# Side-chain swaps in an antibody Fv against Tsr0549

A phenylalanine on one strand of Tsr0549, a protein from Thermosynechococcus, sits at the centre of the site studied here, touched by both chains of the starting antibody Fv. Hydrophobic and charged side chains surround it. All structures and binding outcomes below come from computation, and none has been measured.

Target sequence: MSIQLSKRRECGGTWVVDVDLGRSPTAEELATLAQRYGGRCRQFQQLVWLDLPSGRITASLRLSRLTMRLGDKTLEAAIIADLQQLAEGAVVTCGMDV

Starting Fv: VH: QVQLKESGPGLVAPSQSLSITCTVSGFSLAESLVHWVRQPPGKGLEWLGVIDLLDVEDYNSALMSRVSISKDNSKSQVFLKMKSLQTDDTAMYYCARLKVGFGPGIVYFDYWGQGTSVTVSS VL: QAVVTQESALTTSPGETVTLTCRSSTGAVTTGHYANWVQEKPDHLFTGLIGGATYRVPGVPARFSGSLIGDKAALTITGAQTEDEAIYFCALIYDDTLVFGGGTKLTVL

Co-folded model of the target and the binder:
């Protein structure tokens, strides 16, 4: 149950990371992700935007794919790790990291 | 300065196909939805369809067998294709931006293209 | 297919308050329909005014306001001006479709 990643270039030279979760996310999962990184969600029907301080994630509640447009590689890596845990039904161990 | 501009063929013979290009500037197609709307002479607006940020399309059910919408984010272009045109497809064709703002229910059209005239005539 | 109904024409005078309405054949217009109001001026000039029933699009004059009144969406122009003479369309968004009303021709005399 690994997420799939691909990277592509858009007009103007912006790099974009596409992430396939293997399932559609829920609105609650996306809201929690946005809040964790100091952002806000916008939603219209199945579409969800996560507006973050250094970029944006666009997602759908009916598609397994989402798209990250982030200008911060550390943030990108952190969010990818969170998305991997989300796809696996992550278990949080209190008082333990790693 | 947000702009949308339609470019189409003007005159089309009956039973032929229509292609219209909406070229956008001042915003990213990855951040807004673009709708296609037409207005027959002396009539109101008819929604044709939309393409979203993730390339999901929805169409007017009365027209969905004849209409397709696609886009190319790298060219800032949205495409309307329509087949099997008849004289009652004569209209002004518009593309329009729908934005989703912060807060519940903040969903709005703001900018419209100037439209392109399509006449279906033999 | 839903039908969206508007008054075909209304007349007002400069300085007056006028309200345009928008009804759905499916029942009450709710916040989930995201009612939009769009203005058409001569030479096919379209501009968004209101979205989400109540949100005024940035740059739209404050005299334009949107609301839900009873089972309908409403556009109110408080202190109408002669340049407000136009055709006003409402649009209701459903799950997989969007439907325009027939438009209201507003005359300001």
């Amino acid at each position: 149950m690994s997420i799939q990643l691909s990277k592509r270039r858009e007009c103007g030279g912006t790099w974009v990371v596409d992430v396939d979760l293997g399932r559609s996310p829920t609105a609650e999962e996306l809201a929690t992700l946005a809040q964790r990184y100091g952002g806000r969600c916008r939603q219209f029907q199945q579409l969800v935007w996560l507006d973050l301080p250094s970029g944006r994630i666009t997602a759908s509640l009916r598609l397994s794919r989402l798209t990250m447009r982030l200008g911060d590689k550390t943030l990108e890596a952190a969010i990818i790790a969170d998305l991997q845990q989300l796809a696996e039904g992550a278990v949080v161990t209190c008082g333990m990291d790693v | 300065q947000v702009q949308l501009k339609e470019s189409g063929p003007g005159l089309v013979a009956p039973s032929q196909s229509l292609s219209i290009t909406c070229t956008v500037s001042g915003f990213s197609l990855a951040e807004s939805l673009v709708h296609w709307v037409r207005q027959p002479p002396g009539k109101g607006l008819e929604w044709l369809g939309v393409i979203d940020l993730l390339d999901v399309e929805d169409y007017n059910s009365a027209l969905m067998s004849r209409v397709s919408i696609s886009k190319d984010n790298s060219k800032s272009q949205v495409f309307l294709k329509m087949k099997s045109l008849q004289t009652d497809d004569t209209a002004m064709y518009y593309c329009a931006r729908l934005k989703v703002g912060f807060g519940p229910g903040i969903v709005y059209f703001d900018y419209w293209g100037q439209g392109t005239s399509v006449t279906v005539s033999s | 297919q839903a039908v969206v109904t508007q008054e075909s024409a209304l007349t007002t005078s400069p300085g007056e308050t006028v309200t345009l309405t928008c009804r759905s054949s499916t029942g009450a217009v709710t916040t989930g329909h995201y009612a939009n109001w769009v203005q058409e001026k001569p030479d096919h000039l379209f501009t968004g005014l209101i979205g989400g029933a109540t949100y005024r699009v940035p740059g739209v004059p404050a005299r334009f306001s949107g609301s839900l009144i009873g089972d309908k969406a409403a556009l109110t122009i408080t202190g109408a001006q002669t340049e407000d003479e136009a055709i006003y369309f409402c649009a209701l968004i459903y799950d997989d479709t969007l439907v325009f009303g027939g438009g209201t021709k507003l005359t300001v005399l």

Numbering runs sequentially along each chain, without an antibody scheme. Antibody residues carry the prefix VH or VL, and unprefixed residues, such as that phenylalanine, F44, belong to the target. Each design makes one swap in the baseline, the best design up to that point.

## 1. VH L33I

VH L33, in CDR-H1, rests against the hydrophobic trio F44, L47 and W49. With isoleucine, the design scores above the starting Fv and becomes the baseline. The same three contacts remain, and VH E31 now reaches R69. Branching closer to the backbone may fit this patch better or subtly reposition the loop.

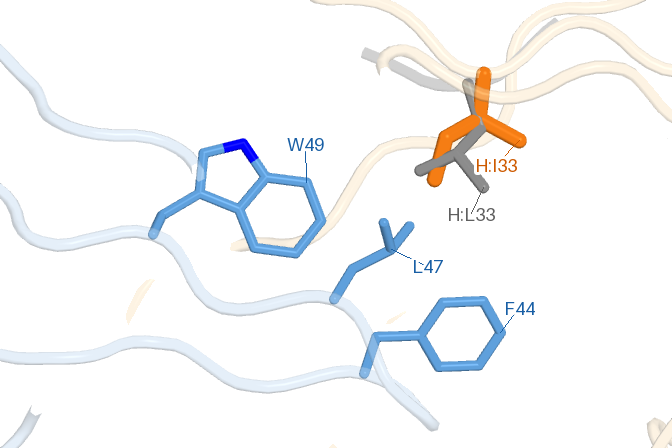
VH L33I beside F44, L47 and W49, with the old side chain in gray, the new one in orange and target residues in blue. Here and below, any dashes link polar atoms that lie close in one sampled model; the text counts only contacts that most of the models share.

## 2. VH D52Y

In CDR-H2, VH D52 touches L47. Predicted affinity is about the same with tyrosine, so the baseline stands. The new side chain keeps L47 and hydrogen-bonds to Q45, but VH L54 loses its own contact with L47. The gain and loss may cancel.

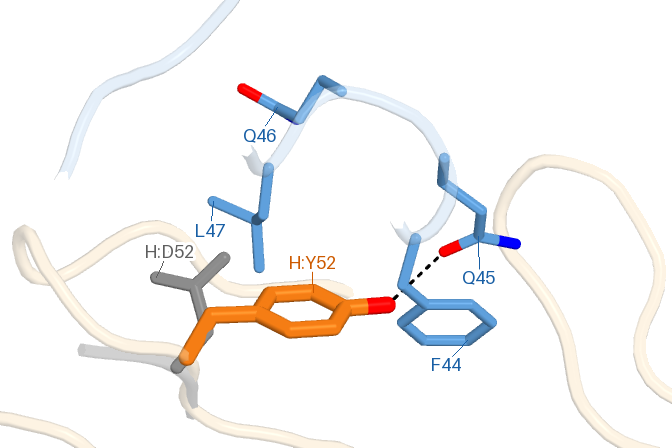
VH D52Y with F44, Q45, Q46 and L47.

## 3. VL Y34M

The ring of VL Y34, in CDR-L1, lies against F44. The methionine design scores far below the baseline and is dropped. No reliable model of the complex emerges, so any explanation is tentative, but a flexible chain may support F44 less well than a flat tyrosine does.

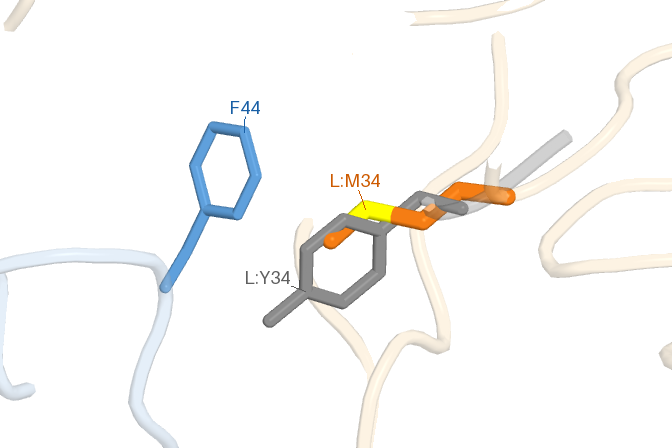
VL Y34M near F44.

## 4. VH F102P

VH F102, in CDR-H3, spans R40, R42 and D51. Proline leaves predicted affinity much lower, and the Fv cannot be placed with confidence. The swap removes a broad ring that can lie along arginine side chains and also restricts the backbone. Either change could be responsible.

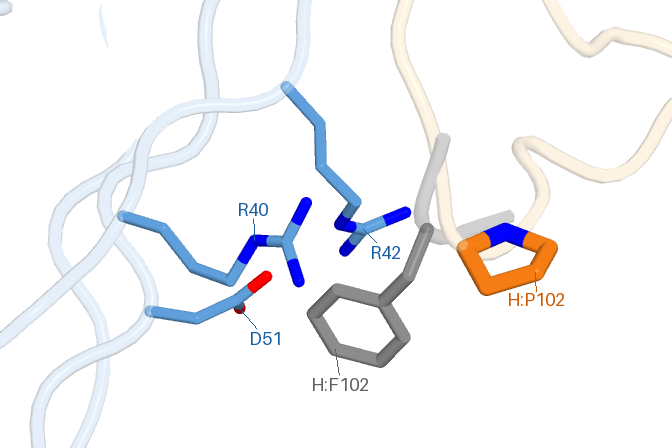
VH F102P near R40, R42 and D51.

## 5. VH V107I

VH V107 is another CDR-H3 contact for F44. Although isoleucine adds just one carbon, this design scores well below the baseline, by a large margin. Its binding geometry is uncertain. One possibility is that the crowded space around F44 has no room for the addition.

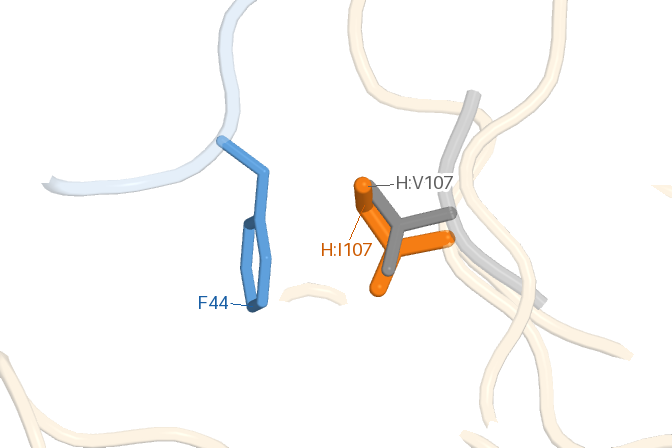
VH V107I near F44.

## 6. VL Y34F

This swap removes the hydroxyl from VL Y34, which touches F44. Predicted affinity is lower, and tyrosine stays. Phenylalanine still meets F44, so the contacts do not explain the loss. Together with the larger drop for methionine, the result suggests that both ring and hydroxyl contribute.

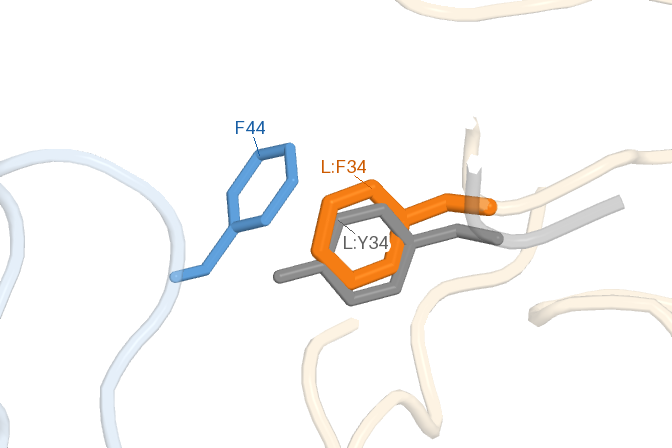
VL Y34F beside F44.

## 7. VH V100I

VH V100, in CDR-H3, nestles against F44 and W49 while its backbone hydrogen-bonds to R42. The isoleucine design scores far below the baseline and yields no dependable complex. A larger side chain might push the loop off the two rings and strain that backbone bond.

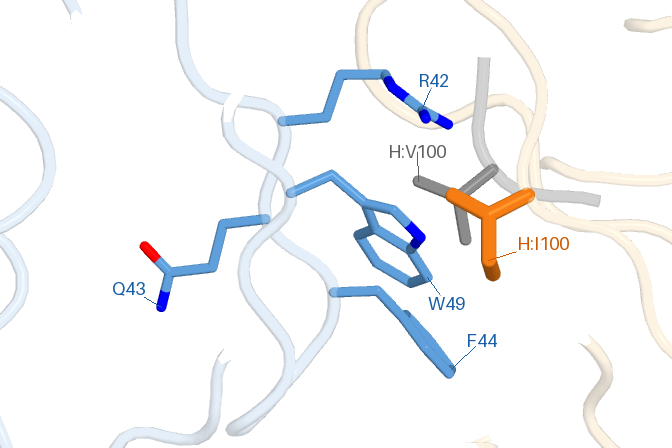
VH V100I with R42, Q43, F44 and W49.

## 8. VH L98I

VH L98, near the base of CDR-H3, also contacts F44. Predicted affinity is much lower with its isomer, isoleucine. The new residue makes no consistent contact with the target. Moving the branch toward the backbone probably takes away the reach needed to meet F44.

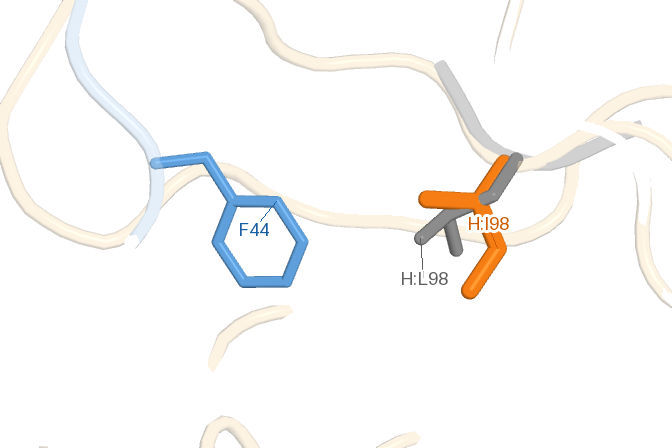
VH L98I near F44.

## 9. VH F102Y

Here a hydroxyl is added to VH F102, the ring lying across R40, R42 and D51. The design scores above the baseline and replaces it. Tyrosine keeps those contacts, adds C41 and hydrogen-bonds to D51. VH E31 also gains contacts with R56 and T58 and a backbone hydrogen bond to W49. The likely advantage is a donor for the D51 carboxylate on a ring that already fits.

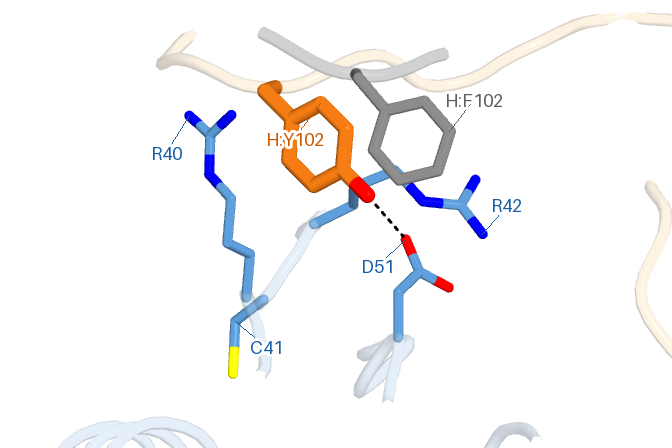
VH F102Y with R40, C41, R42 and D51.

## 10. VH L53E

VH L53, in CDR-H2, covers L47, W49 and T58. With glutamate, predicted affinity is far lower, and the swap is discarded.

The carboxylate hydrogen-bonds to W49 and T58 and forms a salt bridge with R56, while VH D52 and VH L54 gain contacts nearby. However, position 53 no longer touches L47, VH I33 leaves F44, and VH E31 loses T58 and its bond to W49. The new polar bonds apparently cannot repay the lost packing and the cost of taking a charge out of water.

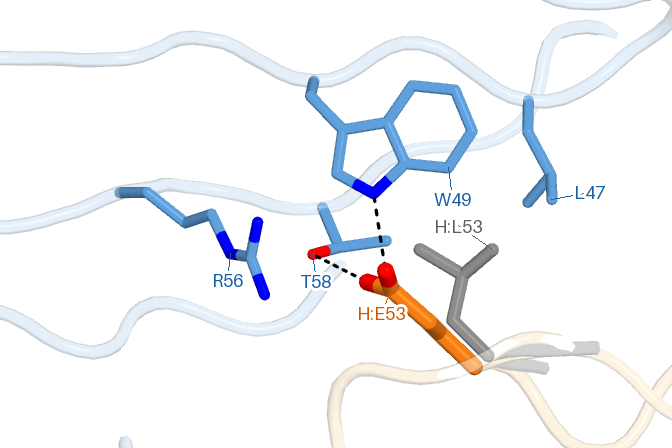
VH L53E with L47, W49, R56 and T58.

## 11. VH D58S

VH D58, in CDR-H2, has no lasting contact with the target. Serine raises the design's score above the baseline, and the swap is carried forward. It makes no lasting contact either, and the only addition is that VH K99 approaches R42, a pairing of like charges. The contacts do not account for the gain, which may be an indirect effect on loop shape or overall charge.

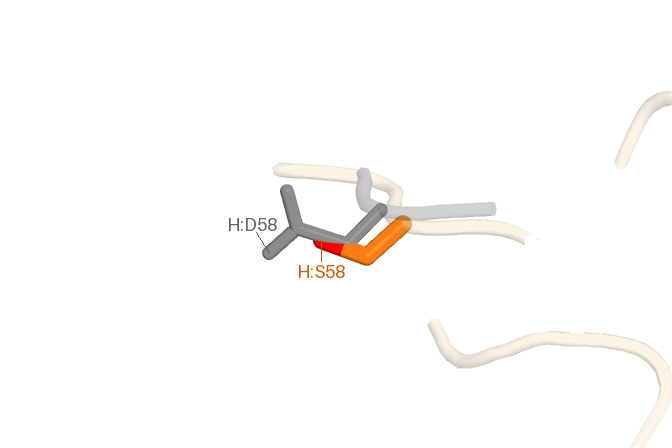
VH D58S, with no target residue close enough to be drawn.

## 12. VH Y102K

VH Y102 touches R40, C41 and R42 and hydrogen-bonds to D51. The lysine design scores far below the baseline. Lysine could in principle pair with D51, but it contacts only R42. The Fv shifts, bringing VH L54 to S60 and L63, while VH E31 loses contacts with W49, R56 and T58 and nears the like-charged E10. A flexible, positive side chain is probably a poor substitute for a ring beside two arginines.

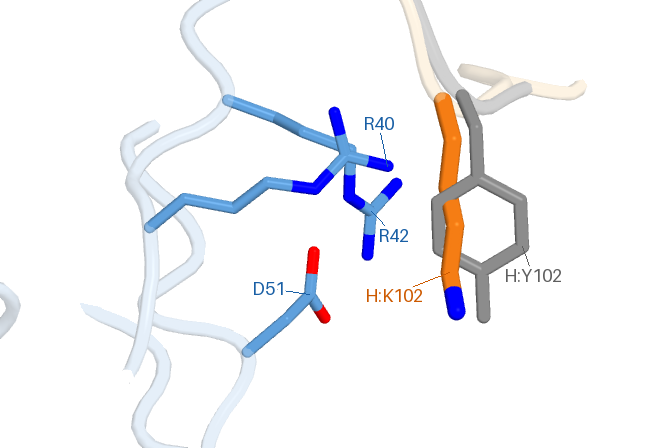
VH Y102K with R40, R42 and D51, the old binder overlaid on the new pose.

## 13. VH L53E

This swap recurs on the baseline that now carries VH S58, with VH L53 still against L47, W49 and T58. Predicted affinity is again much lower. Glutamate hydrogen-bonds to W49 and T58, this time without the salt bridge. Position 53 again loses L47, VH I33 loses F44, and VH E31 loses W49 and T58. The repeated pattern supports a need for hydrophobic packing here.

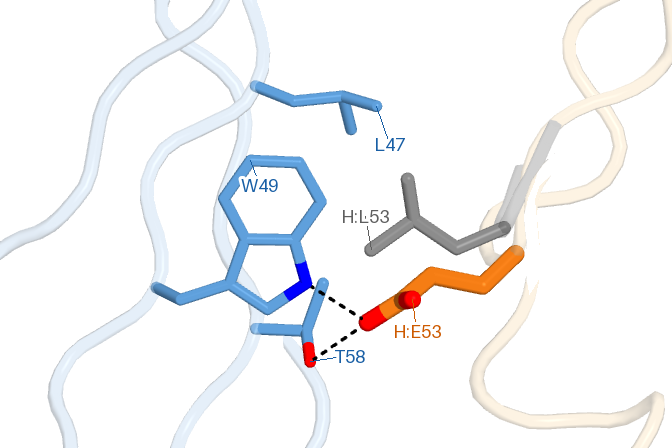
VH L53E with L47, W49 and T58.

## 14. VH D52Y

Tyrosine again replaces VH D52, which touches L47, now alongside VH Y102 and VH S58. This design scores below the baseline and is set aside. The ring meets F44 and L47 but forms no bond to Q45, and both VH I33 and VH L54 lose L47. In both backgrounds, tyrosine seems to displace its neighbors, and here it lacks the hydrogen bond that may have compensated earlier.

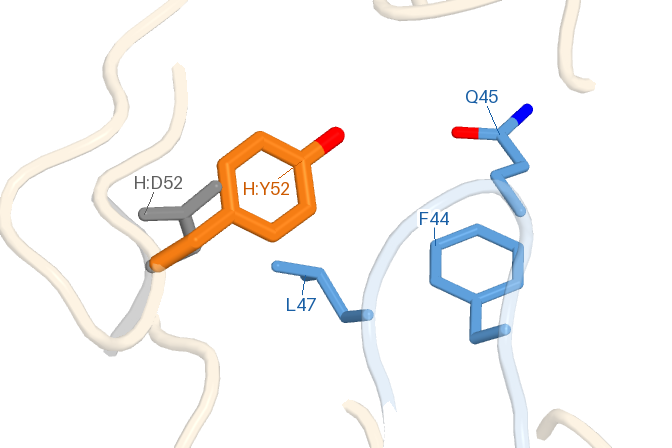
VH D52Y with F44, Q45 and L47.

## 15. VH Y102W

This swap enlarges the ring of VH Y102, which contacts R40, C41 and R42 and bonds to D51. Predicted affinity is far lower. Tryptophan touches all four residues but makes no hydrogen bond to D51. VH E31 loses contacts with W49, R56 and T58, and VH L54 moves onto A59 and S60. The bulkier ring probably shifts the Fv without placing its own donor where D51 can use it.

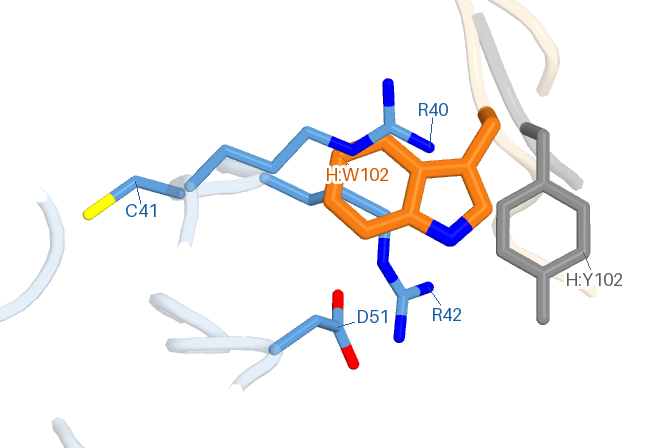
VH Y102W with R40, C41, R42 and D51, the old binder overlaid on the new pose.

## 16. VH Y102F

Restoring phenylalanine removes only the hydroxyl from VH Y102, the side chain bonded to D51. The design scores far below the baseline. The ring still touches R40, C41, R42 and D51, but the hydrogen bond is gone. VH L54 gains S60, and VH K99 moves away from R42. With design 9, this points to the hydroxyl and its bond to D51 as the source of tyrosine's advantage.

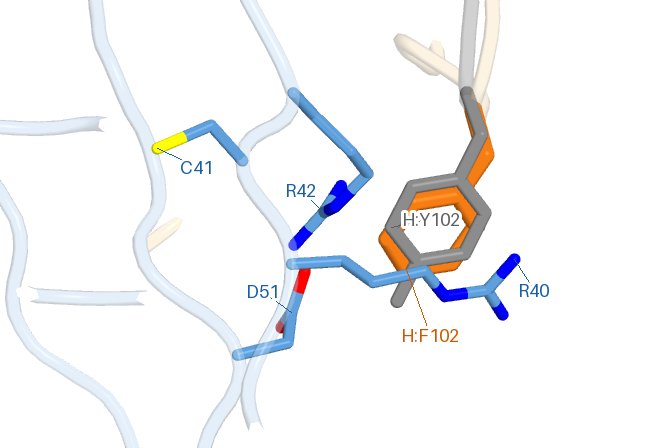
VH Y102F with R40, C41, R42 and D51.

## The final design

The best design overall is design 11, which combines VH L33I + F102Y + D58S. It scores far above the starting Fv, and its interface is predicted with confidence.

Final Fv: VH: QVQLKESGPGLVAPSQSLSITCTVSGFSLAESIVHWVRQPPGKGLEWLGVIDLLDVESYNSALMSRVSISKDNSKSQVFLKMKSLQTDDTAMYYCARLKVGYGPGIVYFDYWGQGTSVTVSS VL: QAVVTQESALTTSPGETVTLTCRSSTGAVTTGHYANWVQEKPDHLFTGLIGGATYRVPGVPARFSGSLIGDKAALTITGAQTEDEAIYFCALIYDDTLVFGGGTKLTVL

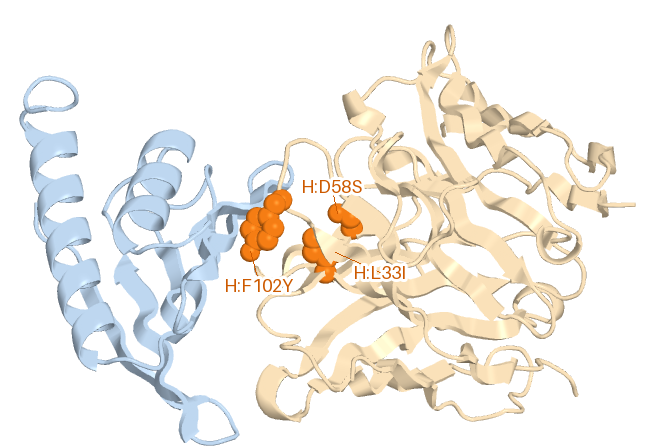
The whole final complex, with the target in pale blue, the Fv in pale orange and the side chains that differ from the start as orange spheres.

## What the target wants from a binder

The predictions favor a close hydrophobic fit around F44, L47 and W49, where shape matters as much as size. Isoleucine is preferred at VH 33, whereas VH L98, VH V100 and VH V107 each do much better than isoleucine. Tyrosine is the best residue tried at VL 34, and leucine at VH 53 covers L47, W49 and T58.

At the charged patch of R40, R42 and D51, the predictions favor tyrosine at VH 102, with a ring against the arginines and a hydroxyl for the aspartate. Backbone hydrogen bonds from VH V100 to R42, VH E31 to W49 and VL D95 to Q45 add to the modelled interface, as do salt bridges from VH E31 to R56 and R69. VH E31 and VL D95 are never swapped, so their importance is untested. Away from the contact surface, serine is favored over aspartate at VH 58 for reasons that remain unclear.

The changes to avoid are added bulk or altered branching in the CDR-H3 residues around F44, loss of either key tyrosine, a carboxylate at VH 53, and a tyrosine at VH 52 that crowds its neighbors off L47. New polar bonds do not raise predicted affinity in these designs when they come at the expense of that hydrophobic packing.